Q: The target is the disulfide bond formation protein DsbA from Streptomyces.

Target sequence: MSDSTPAAPVVLDIWCDLECPDCHLALSDVHALRARYGDRVEVRLRHFPLDKHKHAYAAAQAAEEAAAQGKDWPYIEAVLARTDELARTGEPLLLDVARELDLDAEEFDTALIDGRHLLIVDADQAEGKAIGVTGTPTYVVGDERLDGGKSQDGLRERIEEIIDRLLAERG

Starting minibinder sequence: SAERIRAVLEMIDELFEELVSQIPPGDKKGIEELRQFRDKYRDYVKSLEEISDSLVEEIKEGLRRLVRRILRRQ

Predicted complex (target, then binder):
């Protein structure tokens, strides 16, 4: 089955709350998985703002605006590095991160007001609930849902096992 | 539920009236902008079968953000 068309990447969805410190801890696994698999794996952030986190919904909208301006993962990572500050201050932190990344701050401010990203965030949250996500981070790859919030030991290795299997099946 | 959606619409309208009172009456453009955003949020909420507490709070905070921006332009 050799051909000149590259196989579609394996998709790894990570259901995250941007105010969640455990989602920050998950970034090292995201970086390692990207380094190992390159373009053969697509890591996607799926929004799952938890009701207990006052500013998580706004942060999810902010991440979508950053994506529209071309800097989704840099924005996501910068916000996740400052979850304590997000919890204390909310919108000011979200705008500060946008400025630090040289995003269009006036457009960013408008996006947090006009609800342009509410539908995407709400749809992600609803899908997460429908597939059984109850906490963050939660990983979905292939047919498997893996809870990352309870234990980190062996989690990346299990994800790698699943990815390797799926890549072998496609090749 | 339909009952919860109706309650949220009432909360949005009550918040709108509170927020309008904070805008100088001569700022007709600011008042109209707030009304347009209130109507947009109402239309979105009407389209939903269920609504989470976090989404309700984000809608309310969006309207508050808009008023702060309107007042800053004074």
């Amino acid at each position: 089955m050799s051909d000149s068309t590259p196989a579609a990447p394996v998709v790894l969805d990570i259901w995250c709350d941007l105010e969640c410190p455990d989602c920050h801890l998950a970034l090292s696994d995201v970086h390692a998985l990207r380094a190992r698999y390159g373009d053969r794996v697509e890591v996607r952030l799926r929004h799952f703002p938890l009701d207990k986190h006052k500013h998580a919904y706004a942060a999810a909208q902010a991440a979508e605006e950053a994506a529209a301006q071309g800097k989704d993962w840099p924005y996501i990572e910068a916000v996740l590095a400052r979850t304590d500050e997000l919890a204390r201050t909310g919108e000011p932190l979200l705008l500060d991160v946008a400025r630090e990344l040289d995003l269009d701050a006036e457009e960013f401010d408008t996006a947090l007001i006009d609800g342009r990203h509410l539908l995407i965030v709400d749809a992600d949250q609803a899908e997460g609930k429908a597939i059984g996500v109850t906490g963050t981070p939660t990983y979905v790859v292939g047919d498997e849902r893996l809870d990352g919030g309870k234990s980190q030991d062996g989690l990346r290795e299990r994800i790698e096992e699943i990815i390797d299997r799926l890549l072998a099946e496609r090749g | 539920s339909a009952e919860r959606i109706r309650a949220v619409l009432e909360m949005i309208d009550e918040l709108f009236e509170e927020l309008v009172s904070q805008i100088p009456p001569g700022d007709k453009k600011g008042i109209e902008e707030l009304r347009q955003f209130r109507d947009k949020y109402r239309d979105y909420v009407k389209s939903l079968e269920e609504i989470s507490d976090s989404l309700v709070e984000e809608i309310k905070e969006g309207l508050r953000r808009l008023v702060r921006r309107i007042l800053r332009r004074q």

A: All structures and binding changes discussed here are computed predictions, not measurements.

Q: What does Gly62→Ala, in the binder's third helix, do in the first round?

A: Predicted affinity is far higher, and this design becomes the incumbent. Gly62 only grazes target Leu112 and Ile113, whereas alanine rests against Ile113. Binder Tyr41 also gains a hydrogen bond to the backbone of target Gly115. The added methyl probably fills a small gap and steadies the helix.

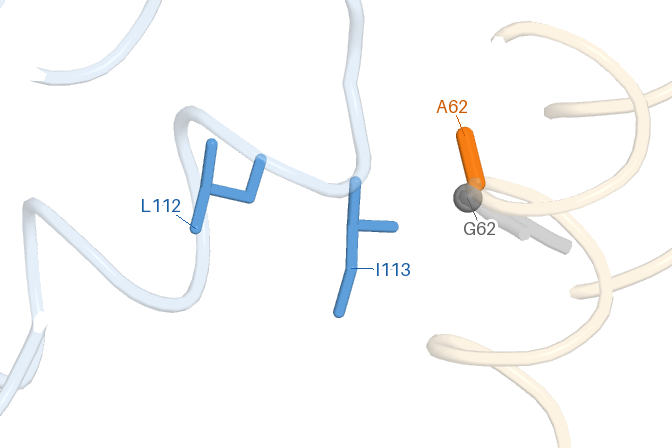
Gly62→Ala is shown near target Leu112 and Ile113, with the old residue gray, the new one orange and target residues blue. Each close-up shows one of several predicted models, with close polar atoms joined by dashes; the description keeps to bonds found in a majority of the models.

Q: What about Arg69→Tyr, further along that helix?

A: It comes out far behind in the prediction, so arginine stays. Arg69 forms a salt bridge with target Asp109, hydrogen-bonds to Thr110 and touches Ile113. The variant cannot be placed reliably on the target, so blaming the lost charge is only an inference.

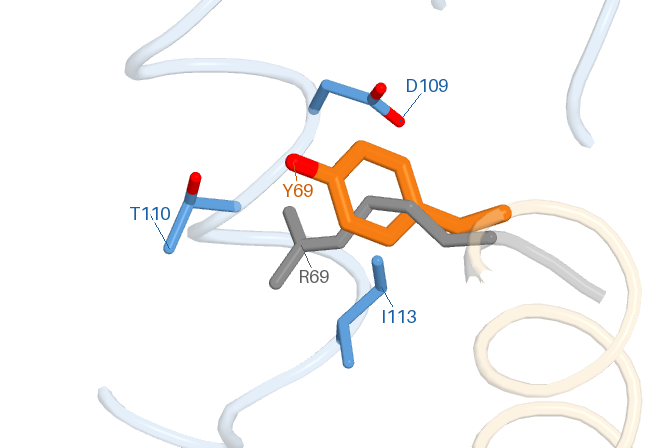
Arg69→Tyr is shown with target Asp109, Thr110 and Ile113.

Q: How do Phe37→Leu and Lys40→Phe fare together in the second helix?

A: The pair is predicted to be advantageous, and both join the incumbent. Leu37 keeps the contact with target Ile113 but drops Asp114. Position 40 trades a hydrogen bond to the backbone of target Asp114 for packing against Gly115 and Leu118. Binder Tyr44 also gains a hydrogen bond to target Asp122. Covering nonpolar surface may help, but neither edit can be credited alone.

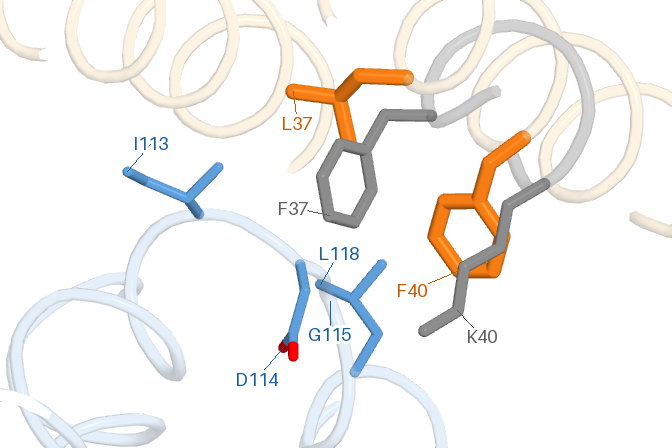
Phe37→Leu and Lys40→Phe appear beside target Ile113, Asp114, Gly115 and Leu118.

Q: And Arg65→Ile, in the third helix?

A: Predicted affinity is much lower, and the incumbent stands. Arg65 makes a salt bridge with target Glu91 and a hydrogen bond to the backbone of Leu112. Isoleucine still touches target Glu91 and Ile113 but can form neither bond, suggesting that packing alone is insufficient here.

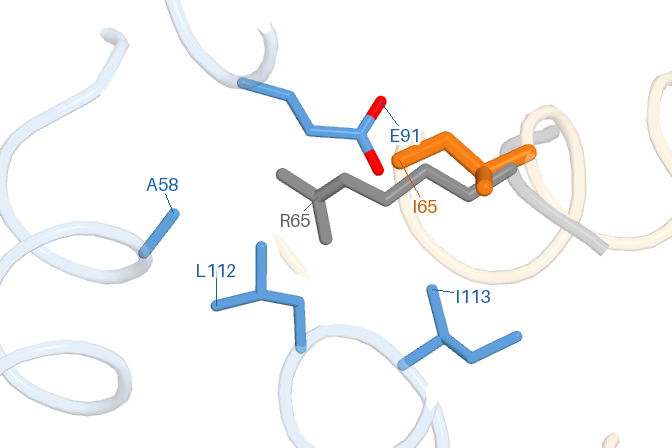
Arg65→Ile is drawn among target Ala58, Glu91, Leu112 and Ile113.

Q: What happens with Asp53→Tyr, early in the third helix?

A: It is predicted to be tolerated, with no real change, and is not carried forward. Asp53 sits close to target Asp51, another negative charge. Tyrosine keeps the contact without the charge, so that repulsion apparently costs little.

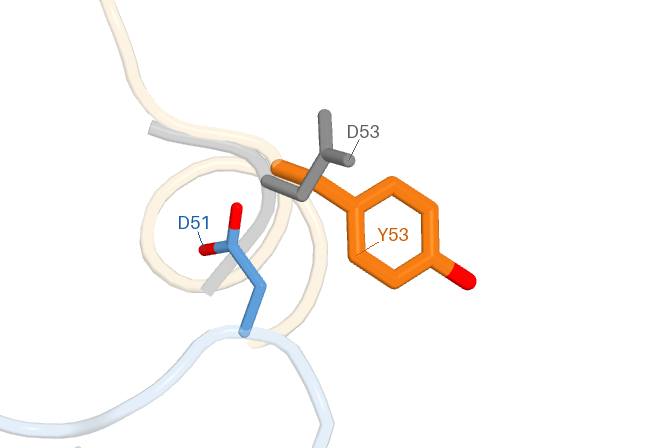
Asp53→Tyr is shown next to target Asp51.

Q: How does the third helix take Glu58→Asp with Arg69→Pro?

A: The combination is predicted to be severely damaging, and neither edit is kept. Glu58 lies against target Tyr57 and Ala58 and hydrogen-bonds to Gln61, while binder Arg69 pairs with target Asp109. The variant has no dependable pose. Aspartate has less reach, and proline removes a charge and tends to disrupt helices, but their effects cannot be separated.

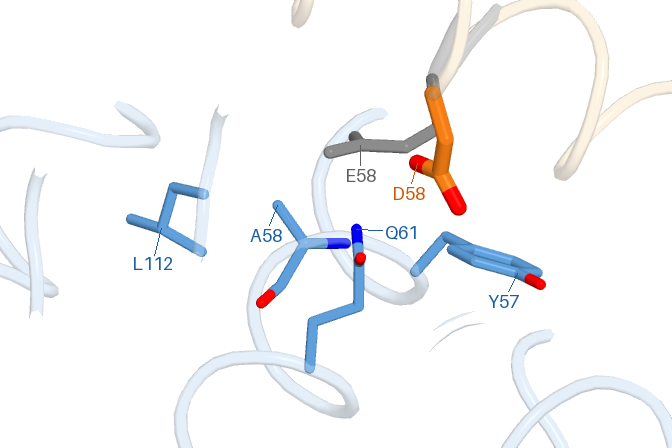
Glu58→Asp, overlaid on the earlier design's pose, is shown with target Tyr57, Ala58, Gln61 and Leu112.

Q: What about Glu58→Phe on its own?

A: This comes out ahead in the prediction and becomes the incumbent. The ring gives up the hydrogen bond to target Gln61 but still touches it, Tyr57 and Ala58, and now reaches Leu112 and Leu118. Burying this largely nonpolar patch plausibly outweighs the lost bond. Binder Arg65 also gains a salt bridge with target Asp109.

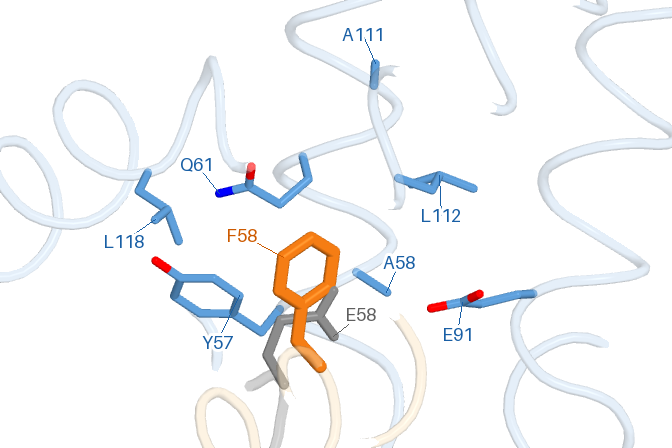
Glu58→Phe appears with target residues including Tyr57, Ala58, Gln61, Leu112 and Leu118.

Q: Where does Arg69→Val land?

A: Predicted affinity is lower, so Arg69 remains. Valine merely brushes target Ile113, and the salt bridge to Asp109 and hydrogen bond to Thr110 disappear. A short, nonpolar side chain seems to offer this polar spot little.

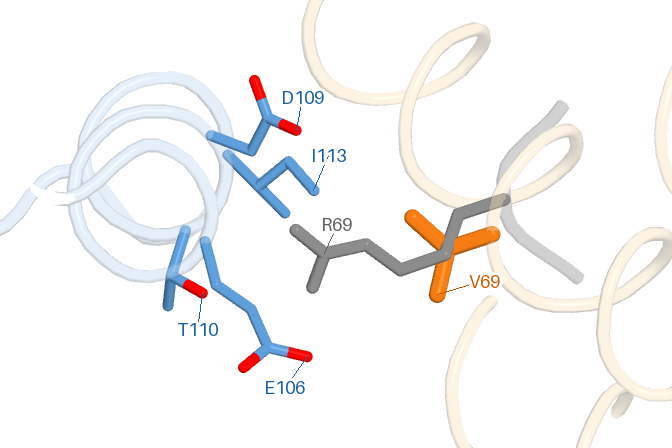
Arg69→Val is shown with target Glu106, Asp109, Thr110 and Ile113.

Q: And Arg69→Tyr again, now on the present incumbent?

A: It again falls far behind in the prediction and is dropped. Tyrosine finds no consistent contact to replace arginine's bonds with target Asp109 and Thr110. Every replacement so far fits a need for a long, positive side chain, though the contacts do not clearly explain why tyrosine costs more than valine.

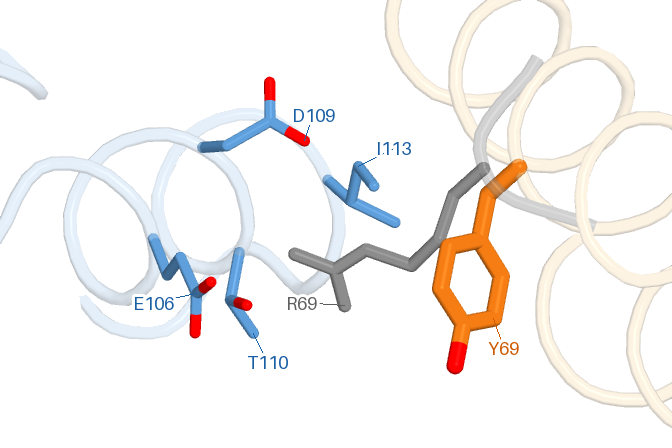
Arg69→Tyr is drawn beside target Glu106, Asp109, Thr110 and Ile113.

Q: What does Glu61→Gly do in the middle of the third helix?

A: Predicted affinity is about level, and the incumbent keeps Glu61. That glutamate sits near the like-charged target Glu91, which glycine hardly reaches. The repulsion may be weak, or its relief may be offset by glycine's tendency to loosen helices.

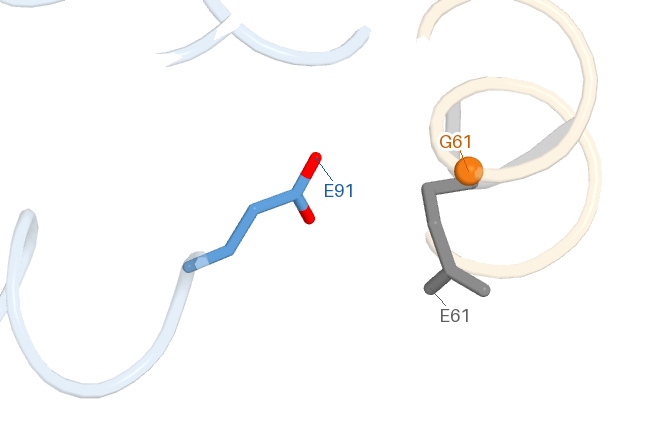
Glu61→Gly is shown near target Glu91.

Q: How about Tyr44→His in the second helix?

A: The edit is predicted to be tolerated but brings no gain, so Tyr44 stays. Histidine preserves the hydrogen bond to target Asp122 and the contact with Leu118, while losing Leu119. Either polar ring appears able to do the main job.

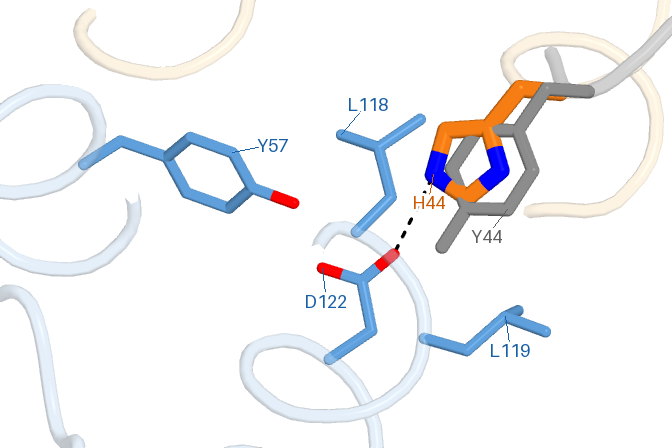
Tyr44→His appears with target Tyr57, Leu118, Leu119 and Asp122.

Q: What comes of Phe40→Met in the second helix with Leu66→Glu in the third?

A: Together they are predicted to be damaging and are set aside. Phe40 leans on target Leu118, whereas methionine only skims Asp114. Glu66 meets target Ile113 more fully than leucine does, but puts a charge against a nonpolar side chain. Binder Arg69 also loses its salt bridge with target Asp109. Either edit could be responsible.

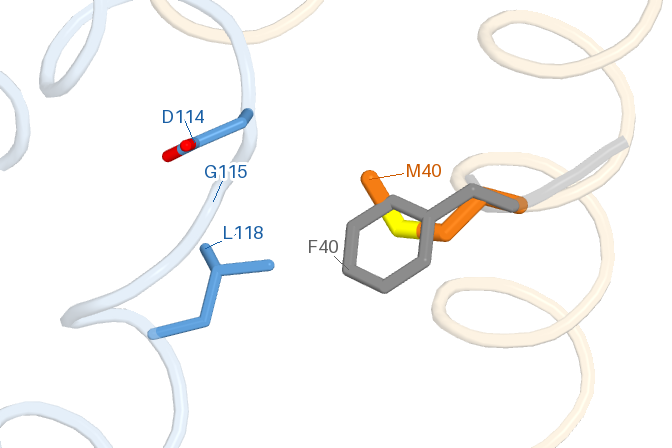
Phe40→Met is shown with target Asp114, Gly115 and Leu118.

Q: And a round pairing Leu55→Phe with Arg65→Val, both in the third helix?

A: Predicted affinity is far lower, leaving the incumbent unchanged. Phe55 keeps leucine's contact with target Tyr57 and adds Leu118. Val65 still touches target Glu91 and Ile113 but loses the salt bridges to Glu91 and Asp109. The result for Arg65→Ile makes position 65 the likelier cause, although Phe55's own effect is unknown.

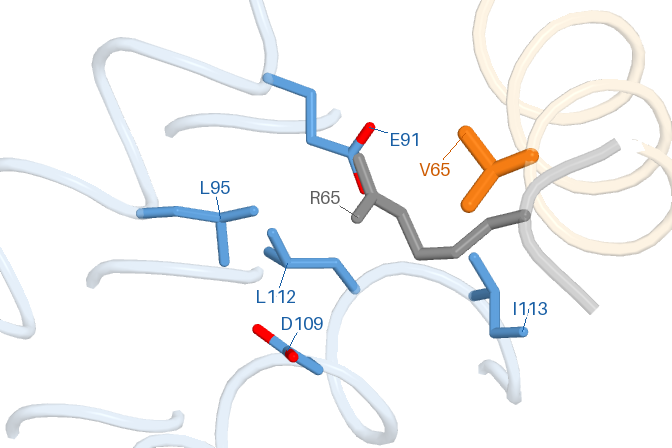
Arg65→Val is drawn among target Glu91, Leu95, Asp109, Leu112 and Ile113.

Q: What if Phe40→Met comes with Phe58→Tyr?

A: That pair comes out behind in the prediction, so both phenylalanines stay. Methionine again loses target Leu118. Tyr58 retains most of the ring's contacts and hydrogen-bonds to the backbone of target Ala111, but it also loses target Leu118, as does binder Tyr41. Uncovering that leucine may be the cost, though neither edit is isolated.

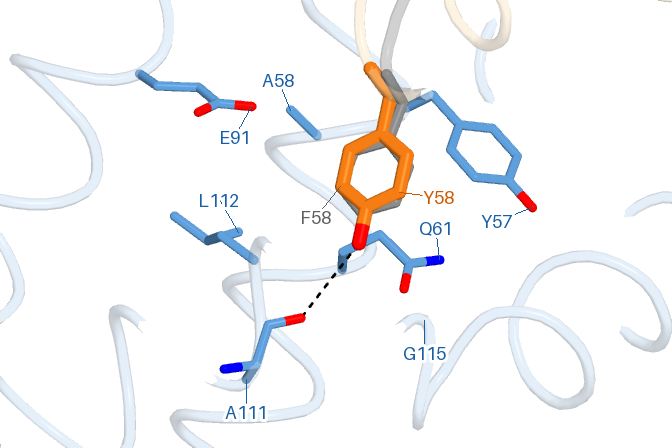
Phe58→Tyr appears with target residues including Tyr57, Ala58, Gln61, Ala111 and Leu112.

Q: How does Ala62→Val fare in the third helix?

A: It is predicted to be strongly damaging, and alanine is retained. Both side chains touch target Ile113, and the only contact lost is binder Arg69's packing against target Thr110, which hardly explains so large a drop. Branched valine may be too bulky for the gap, and it suits helices less well.

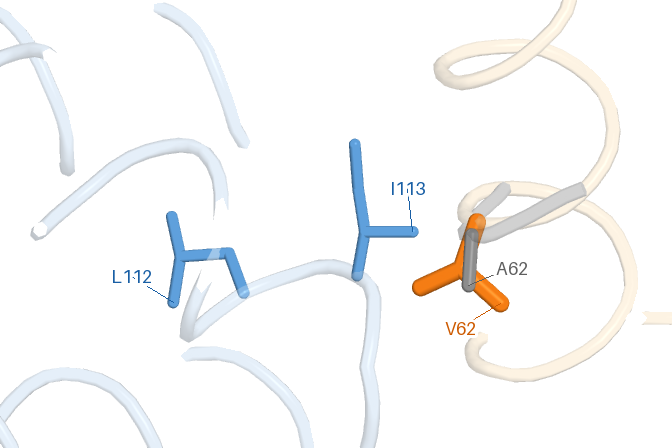
Ala62→Val is shown beside target Leu112 and Ile113.

Q: Which design is best overall?

A: The incumbent carrying Phe37→Leu, Lys40→Phe, Glu58→Phe and Gly62→Ala. Its predicted affinity is far higher than the starting design's, and its interface is modelled with confidence.

Final sequence: SAERIRAVLEMIDELFEELVSQIPPGDKKGIEELRQLRDFYRDYVKSLEEISDSLVEFIKEALRRLVRRILRRQ

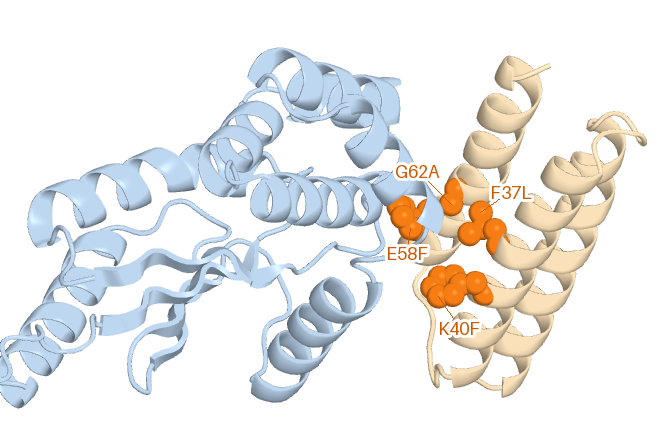
The whole final complex is shown with the target pale blue, the binder pale orange and the side chains that differ from the start as orange spheres.

Q: What does this target want from a binder?

A: The predictions favor nonpolar cover over target Tyr57, Leu112, Ile113 and Leu118. The binder supplies it through an aromatic ring at position 58, supported by Leu37, Phe40 and Leu55, and through a small side chain at 62, where alanine does far better than glycine or valine.

They also favor long, positive side chains at binder positions 65 and 69, where arginines pair with target Glu91 and Asp109. Polar rings complete the interface: binder Tyr41 hydrogen-bonds to the target backbone, and tyrosine or histidine at 44 reaches target Asp122. Removing the negative charge at binder position 53 or 61 makes little predicted difference.

The predictions argue against exchanging either arginine for an uncharged residue or enlarging Ala62. Less certainly, since they appear only in paired edits, they also disfavor methionine at 40, aspartate or tyrosine at 58, and glutamate at 66.